A minibinder for hematopoietic prostaglandin D synthase

A tryptophan in a loop, close to a glutamine and an arginine on the adjoining helix, marks the surface of hematopoietic prostaglandin D synthase considered here. The site also includes a short helix bearing alanines and a proline, flanked by charged residues.

The target sequence is: MQAVMGGGGFRINSPCPRSTASSGSALGGTPAQQEGPRTAAPRSSMPQYKLTYFNLRGRAEISRYLFAYSGKKYEDHRIEAADWPKIKPTIPFGKLPILEVDGVIIHQSLAMARYLAREAGLAGQTPVEQALADAIVDTIDDFMTLFPWAEKNQDVRKKAFDDILTNKAPELLKDLDTFLGDKKWLVGNSVSWADFYWDVCSTTLLSCKPDLADKYPRLLALRERVQALPAIAAWIQKRPKSVM

The starting binder, a helical protein of 94 residues, is: ESLLEELEKKAEEILKKLNSISEEDFNIFDIFYEIVDFAEIVENIKNEDSRKRLIRHLRKGDALFYSEDLSPEDFKAFFKEFIELVQKIKKEEQ

In silico complex, binder last:
């Protein structure tokens, strides 16, 4: 007895949707208190945040994890695909996501995520840990950038996705598994945005190939550990459904 | 030649692809890119009423795009209805 998705309603092994974000590095830090959050009187003095992206996890989801974990209020502004051509000319550098901080626009998904991670104490506790968190996030992002998200020919795109997932992903997973080793978190002694980025990206990868990480139980356990964080669990439960 | 003819031809091509692909090969996010492409063409239509009607229909595709119960049949119906709307508008503008 298992609850199954409706017949034909879900697609297994479908190529992942496009996630178009410029490259960037990220730094982690210690978050504001998330376990049993306190009333946020100091947080009422925080900047006004507005995150603009499509109604997808995609390139914005790492920032949404950071907002959820830190408890910082923000406007999660989601635009429809049909409205993008009208909106795009008003967007600096013509790409989403953007993050507005008191009206100042930050583009580049990892640049804004690093900013949020620093503000939340999720960027790493030391300069070396910050460099390590950056390196892990950049490594995962380099891999995600291999996918031809913008390729319109379905056969070419599917073949490329299958090749990358079959022939390239195992190398990344092996290296990440070795780097994680027996540690609880990828970097340092507490969660950082590197752990969040692993969960965000692997969620999309596993939607494309559900058995992708079967050989790497420690990486799968890391996913579960991130998803079990109370603020992240609550966010996952309430967020709009998205295949990427 | 006309933007309306371009929309109709493009939608018919997508509908043919949807009819020919297997369930396993269906990628919901191909539809996302197609909706953006359609919206780009529609924004260049001079008749404001025609433009608004077409955008409103494209937003139905956005809603389908994010539904967890979505199937290829929903998109087939969406594109059939879009083609009918384009054809209706073509007659009205002639």
């Amino acid at each position: 007895m298992q609850a199954v998705m409706g017949g034909g309603g879900f697609r297994i092994n479908s190529p992942c949707p496009r996630s178009t974000a410029s490259s960037g590095s990220a730094l982690g830090g210690t978050p504001a208190q998330q376990e049993g959050p306190r009333t946020a009187a100091p947080r009422s003095s925080m900047p006004q945040y507005k995150l603009t992206y499509f109604n997808l996890r995609g390139r914005a989801e790492i920032s949404r994890y950071l907002f959820a974990y830190s408890g910082k209020k923000y406007e999660d502004h989601r635009i429809e695909a049909a409205d993008w051509p009208k909106i795009k000319p008003t967007i600096p550098f013509g790409k989403l996501p953007i993050l507005e901080v008191d009206g100042v626009i930050i583009h580049q998904s990892l640049a804004m995520a690093r900013y949020l991670a620093r503000e939340a104490g999720l960027a790493g506790q030391t300069p070396v840990e910050q460099a390590l968190a950056d390196a892990i996030v950049d490594t995962i992002d380099d891999f995600m950038t291999l996918f031809p998200w913008a390729e319109k020919n379905q056969d070419v795109r599917k073949k490329a996705f299958d090749d990358i997932l079959t022939n390239k992903a195992p190398e990344l997973l092996k290296d990440l598994d070795t780097f994680l080793g027996d540690k609880k978190w990828l970097v340092g002694n507490s969660v950082s945005w590197a752990d969040f980025y692993w969960d965000v990206c692997s969620t999309t990868l596993l939607s494309c190939k559900p058995d992708l990480a079967d050989k790497y139980p420690r990486l799968l356990a890391l996913r579960e550990r991130v998803q079990a964080l109370p603020a992240i669990a609550a966010w996952i439960q309430k967020r709009p459904k998205s295949v990427m | 030649e006309s933007l309306l003819e371009e929309l109709e031809k493009k939608a018919e091509e997508i509908l043919k692809k949807l009819n020919s692909i297997s369930e396993e090969d269906f990628n919901i996010f191909d539809i996302f890119y197609e909706i953006v492409d359609f919206a780009e063409i529609v924004e260049n239509i001079k008749n404001e009423d025609s433009r608004k009607r077409l955008i409103r229909h494209l937003r139905k595709g956005d809603a389908l795009f994010y539904s967890e119960d979505l199937s290829p049949e929903d998109f087939k119906a969406f594109f059939k209805e879009f083609i009918e709307l384009v054809q209706k508008i073509k007659k009205e503008e002639q």

All structures are computed, and every statement about binding is a prediction from a modeled interface, not a measurement. Labels such as W149 always denote target residues, while binder residues are given by position. The binder meets the target mainly through its second and third helices. Each variant is made from, and compared with, the best design so far, called the working design.

The first variant has E to I at position 24, F to V at 29 and L to W at 58. The F rests on V243 and M244, while the E grazes N13 and S14, and the L grazes A82. The variant is predicted to be looser than the working design and is set aside. No reliable pose emerges, so lost aromatic packing is only one possible cause.

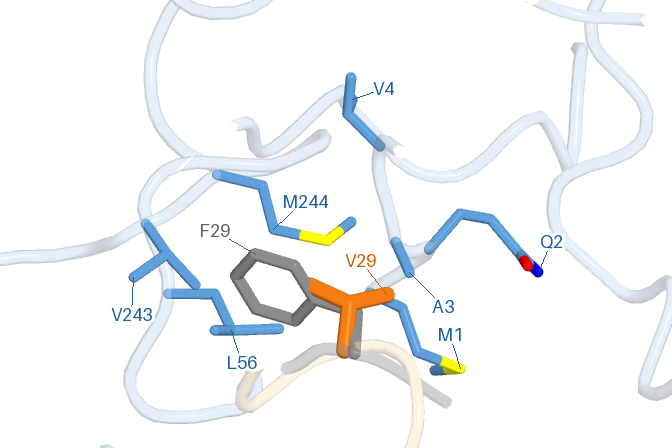
F to V at position 29 near L56, V243 and M244, with the old side chain gray, the new one orange and target residues blue. Each close-up shows one of several predicted models, with close polar atoms joined by dashes; the text follows the consensus of the predictions, so the two can differ.

Next come Y to L at position 33, where the Y packs against W149 and hydrogen-bonds to its backbone, and V to F at 36, where the V touches A81. The complex is predicted to be more stable, and both substitutions are kept. In a shifted pose, the L meets M1 and the F reaches M1, V4, F54, A81 and W84. The ring plausibly covers a nonpolar patch that valine is too short to span.

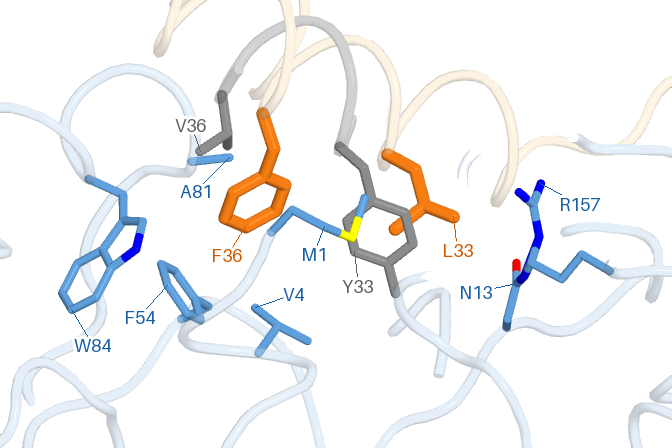
V to F at position 36 and Y to L at 33, with M1, V4, F54, A81 and W84.

Another variant combines D to E at position 30, F to Y at 36 and E to D at 40. The old D forms a salt bridge with R157, the F covers the patch around W84, and the E skims P85. The computed verdict is a large loss. Each substitution looks conservative, and without a dependable pose none can be singled out.

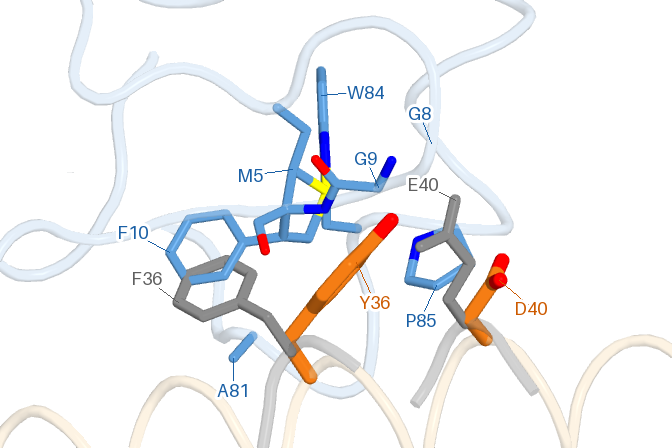
F to Y at position 36 and E to D at 40, with A81, W84 and P85.

K to N at position 17, which has no steady contact, accompanies D to S at 30, where the D lies against Q154 and pairs with R157. Here predicted binding holds steady, and the working design stands. The S moves against K152, and position 33 picks up A150 and K152. Either these contacts compensate or the salt bridge contributes little.

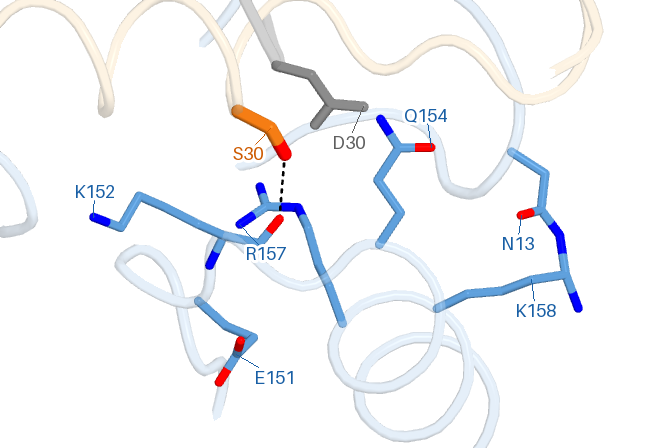
D to S at position 30, with K152, Q154 and R157.

In the third helix, R to Y at position 59 joins L to Q at 64 and F to D at 65. The R pairs with D83, the L has no lasting contact, and the F brushes V243. Against the working design, modeled affinity falls sharply. No trustworthy pose results, though removing a positive charge beside an acidic patch and replacing two nonpolar helix residues could both be costly.

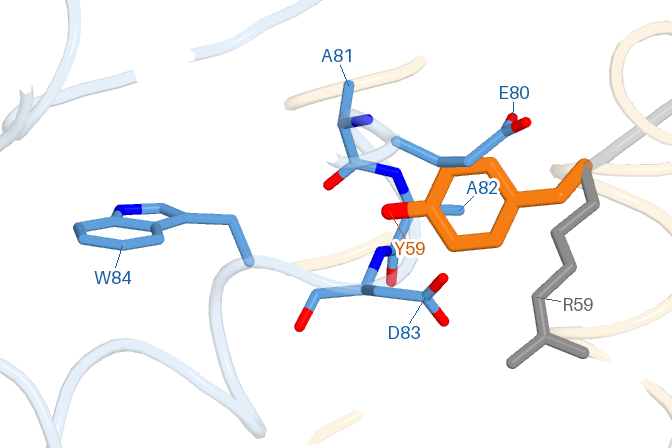
R to Y at position 59 near E80 and D83, with the variant laid onto the earlier design's pose.

The next substitutions are K to Y at position 17, L to K at 58 and L to V at 70. Of the old residues, only the L at 58 touches the target, lightly, at A82. This binder is expected to grip far worse. The Y reaches Q154 and K158, but the pose moves, parting position 32 from A81, 39 from A82, and 30 from its R157 salt bridge. The new contacts apparently fail to repay those losses.

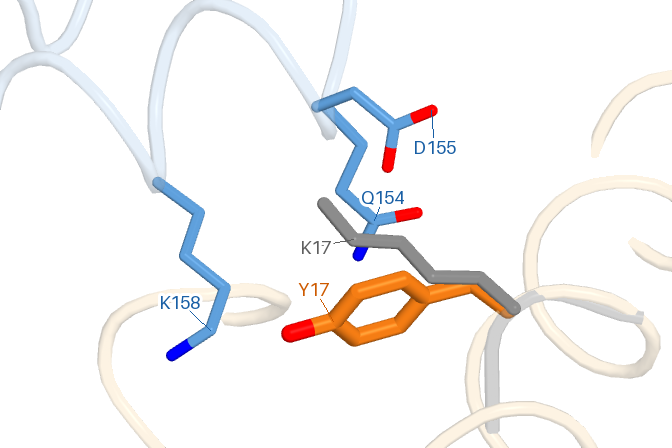
K to Y at position 17 near Q154 and K158, with the old binder laid onto the new pose.

F to K at position 32 and F to Q at 65 replace one ring that sits against L56, A81 and V243 and another that grazes V243. The variant is predicted to bind more loosely. The K retains only L56, and the Q makes no steady contact, suggesting that polar side chains suit this nonpolar surface poorly.

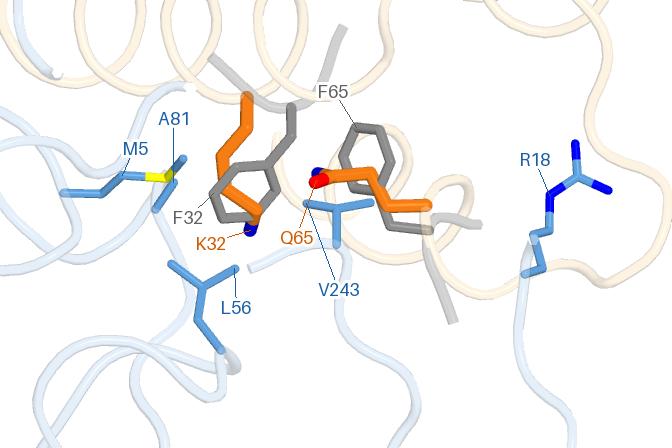
F to K at position 32 and F to Q at 65, with L56, A81 and V243.

F to H at position 29 is paired with A to S at 39. The F leans on M244, and the A on A82 and P85. The modeled complex is much less stable and has no well-defined pose. Both substitutions bring polarity to nonpolar contacts, a possible explanation that cannot be divided between them.

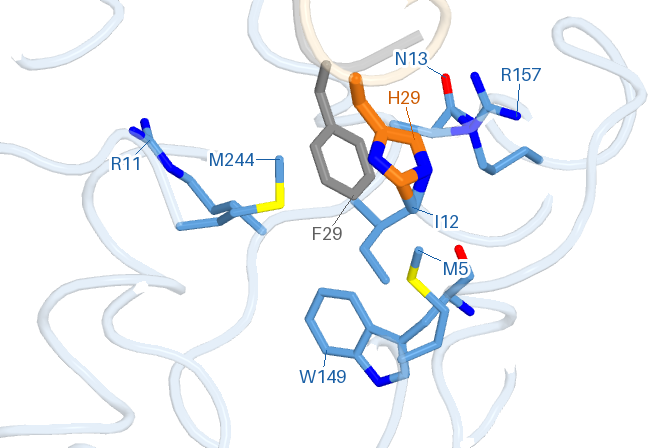
F to H at position 29, with W149, R157 and M244.

Then come D to E at position 25, F to W at 29 and Y to N at 66. The D has no steady partner, the F touches M244, and the Y packs against N55 and bonds to its backbone. The prediction is a gain, and all three are carried forward. The W contacts W149, R157, V243 and M244, and hydrogen-bonds to the W149 backbone. The E grazes Q154, and the N bonds to N55. Indole, offering both a broad face and an NH donor, is the likeliest contributor, although it is not tested alone.

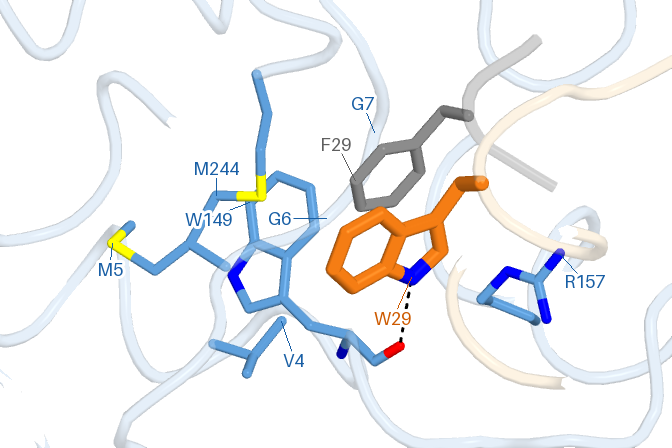
F to W at position 29, with W149, R157 and M244.

D to L at position 30 and F to D at 32 replace the partner of R157 and the ring on L56 and A81. Here the substitutions lower predicted binding. The L finds K152 and Q154, the new D merely brushes R18, and positions 28 and 35 lose their packing. Like lysine earlier, aspartate seems a poor replacement for the ring.

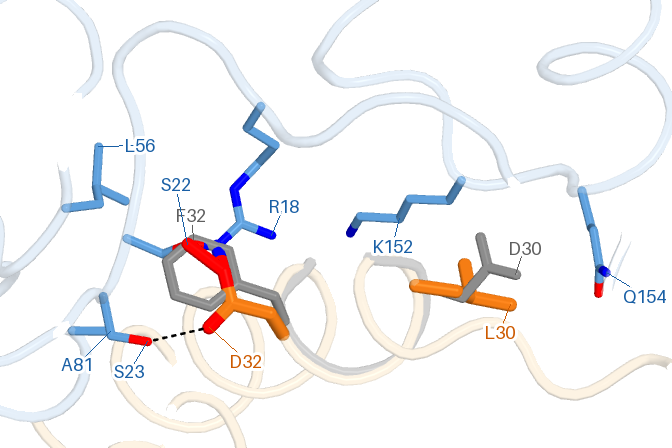
F to D at position 32 and D to L at 30, with R18, L56, A81, K152 and Q154.

F to Y at position 32, again on L56 and A81, comes with R to K at 59, where the R forms salt bridges with E80 and D83. Computed affinity rises above the baseline, making this the working design. Both new residues keep the same partners, and a shift in pose brings position 68 against K241. Ring and charge are preserved, but the contacts do not clearly explain the gain.

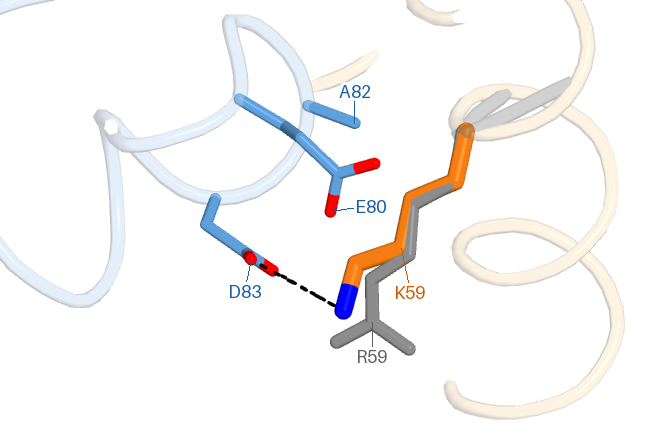
R to K at position 59 near E80 and D83, with the old binder laid onto the new pose.

F to Y at position 36 returns, now with E to N at 40. The F contacts F54, A81 and W84, while the E skims P85. The binder is predicted to grip worse. The N still skims P85, but the Y keeps only W84, and position 35 loses A81. The hydroxyl may fit this patch badly, which would also agree with the earlier variant carrying it.

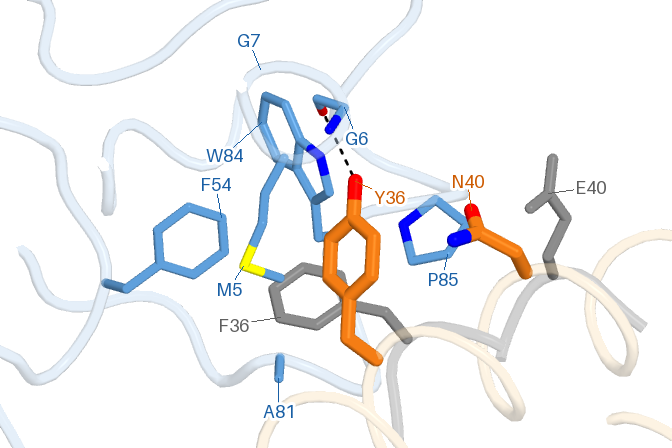
F to Y at position 36 and E to N at 40, with F54, A81, W84 and P85.

I to Q at position 21, D to S at 30 and D to E at 62 follow. The I makes no steady contact, and the D at 30 pairs with R157. The D at 62 bonds to the backbone of A81 and A82, close to the like-charged E80. The variant is expected to be tighter and becomes the working design. The S hydrogen-bonds to Q154 and R157, position 27 joins in on the same pair, and the Q stays clear of the target. The E keeps the A81 bond, its extra length perhaps easing repulsion from E80. Serine appeared in a neutral variant earlier, so any benefit from it may depend on context.

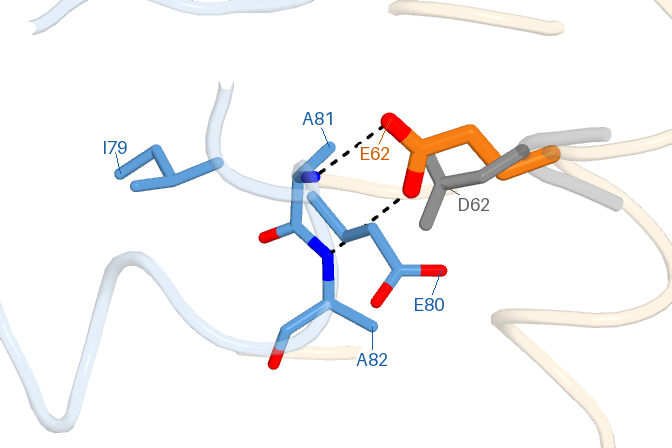
D to E at position 62, with E80, A81 and A82.

E to H at position 43 replaces a residue lying on P85 and K86, and E to D at 68 one that grazes K241. The complex is expected to be about as stable as before, and neither is adopted. The H keeps the same neighbors and the D gains a salt bridge with K241, but packing on A81 and A82 slips elsewhere. An ion pair at the rim may be worth little, since water competes for both charges.

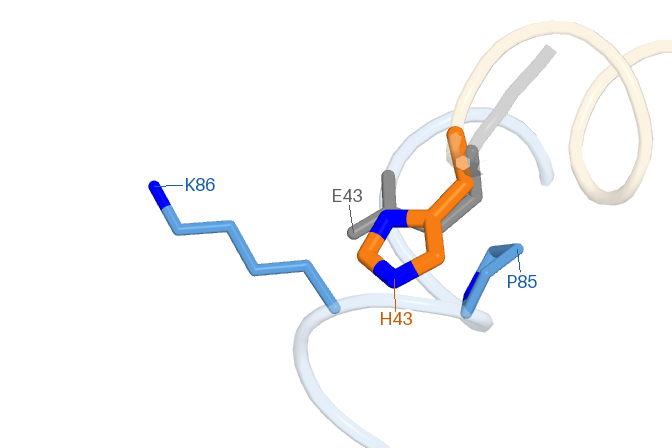
E to H at position 43, with P85 and K86.

Another variant has E to N at position 25, F to L at 26 and E to R at 62. The E at 25 bonds through its backbone to Q154, the F has no steady contact, and the E at 62 packs against E80 and A81 and bonds to the A81 backbone. The modeled result is a large loss. The R pairs with E80, but the A81 bond disappears, as do the E80 salt bridge from position 59 and the Q154 bonds from 25 and 30. Arginine cannot accept a backbone hydrogen bond, and it may displace an existing partner of E80.

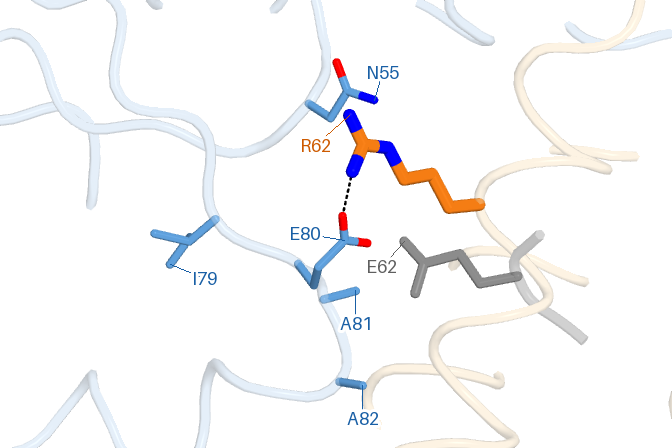
E to R at position 62, with E80, A81 and A82.

E to L at position 24, which lacks a steady partner, joins S to I at 30 and Y to F at 32. The S bonds to Q154 and R157, and the Y rests on L56 and A81. Here computed binding drops. The I contacts K152, Q154 and R157 without hydrogen bonds, position 27 loses its bond to R157, and the F trades A81 for F10. Packing seems a poor exchange for this polar network.

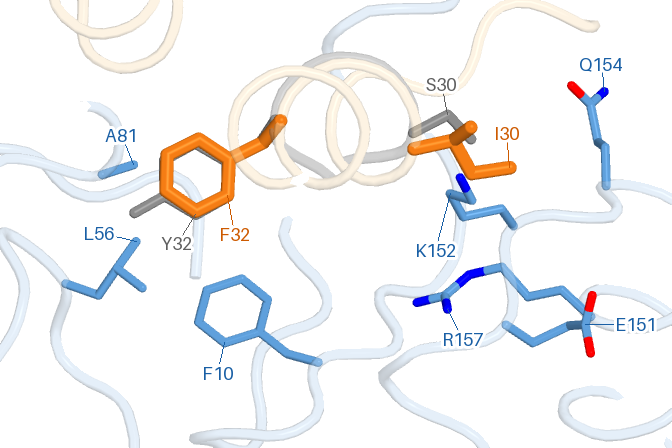
Y to F at position 32 and S to I at 30, with F10, L56, A81, Q154 and R157.

E to A at position 62 removes the side chain bonded to the A81 backbone, while P to A at 72 alters a residue with no steady contact. Predicted affinity falls below that of the working design. The A at 62 only grazes E80, and position 59 loses its E80 salt bridge. Together with the arginine variant, this suggests that the acid helps anchor the third helix.

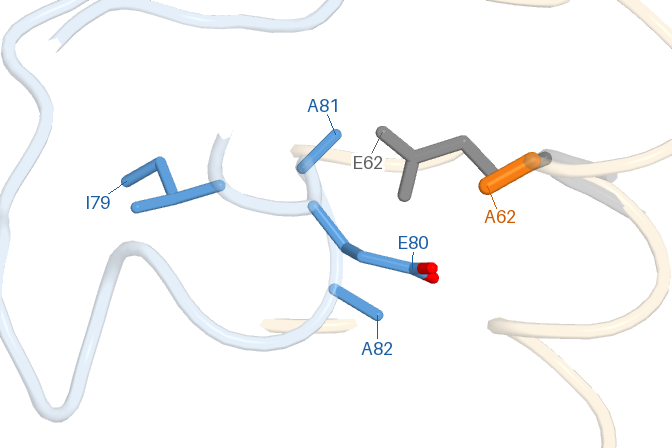
E to A at position 62, with E80 and A81.

N to Q at position 27 and S to H at 30 alter residues engaging Q154 and R157, and F to V at 36 alters the ring on F54, A81 and W84. This binder is modeled to grip worse. The Q and H both keep bonds to R157, but the H makes none to Q154, and the V hardly reaches A81. Losing the ring is a likely cost, mirroring the gain that accompanied its arrival.

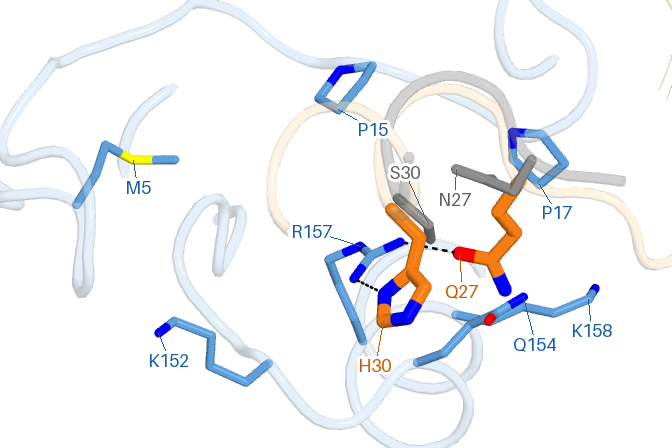
N to Q at position 27 and S to H at 30, with P17, Q154, R157 and K158.

The best design overall is therefore the variant that introduces Q at position 21, S at 30 and E at 62. It inherits E at 25, W at 29, Y at 32, L at 33, F at 36, K at 59 and N at 66. Its interface is confidently modeled, and it is predicted to bind far better than the starting binder.

Its sequence is: ESLLEELEKKAEEILKKLNSQSEEEFNIWSIYLEIFDFAEIVENIKNEDSRKRLIRHLKKGEALFNSEDLSPEDFKAFFKEFIELVQKIKKEEQ

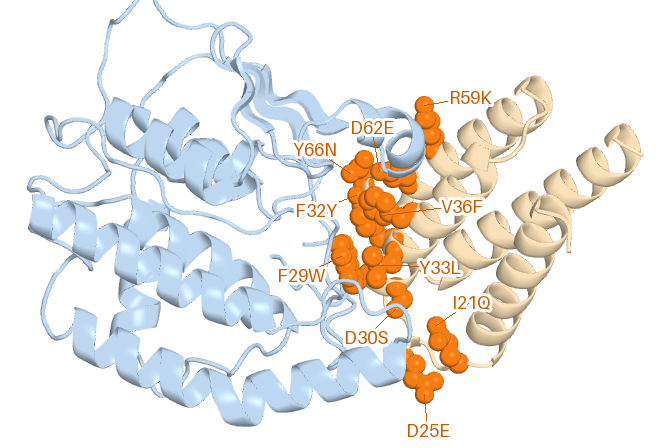
The final complex, with the target pale blue, the binder pale orange and side chains that differ from the start as orange spheres.

The predictions favor an aromatic face on the second helix: W at position 29 between W149, R157 and M244, Y at 32 on L56 and A81, and F at 36 against F54, A81 and W84. Nonpolar residues support it, with L at 33 on A150 and A at 39 on A82 and P85. Compact hydrogen-bonding residues, N at 27 and S at 30, suit Q154 and R157. On the third helix, the models prefer a positive charge at 59 for E80 and D83, and an acid at 62 for the A81 backbone.

They disfavor smaller residues at 29, charge at 32, tyrosine or valine at 36, bulk at 30, and loss of the acid at 62, as well as new salt bridges bought at the expense of existing contacts. Because every variant changes several positions, these preferences remain inferences from combinations.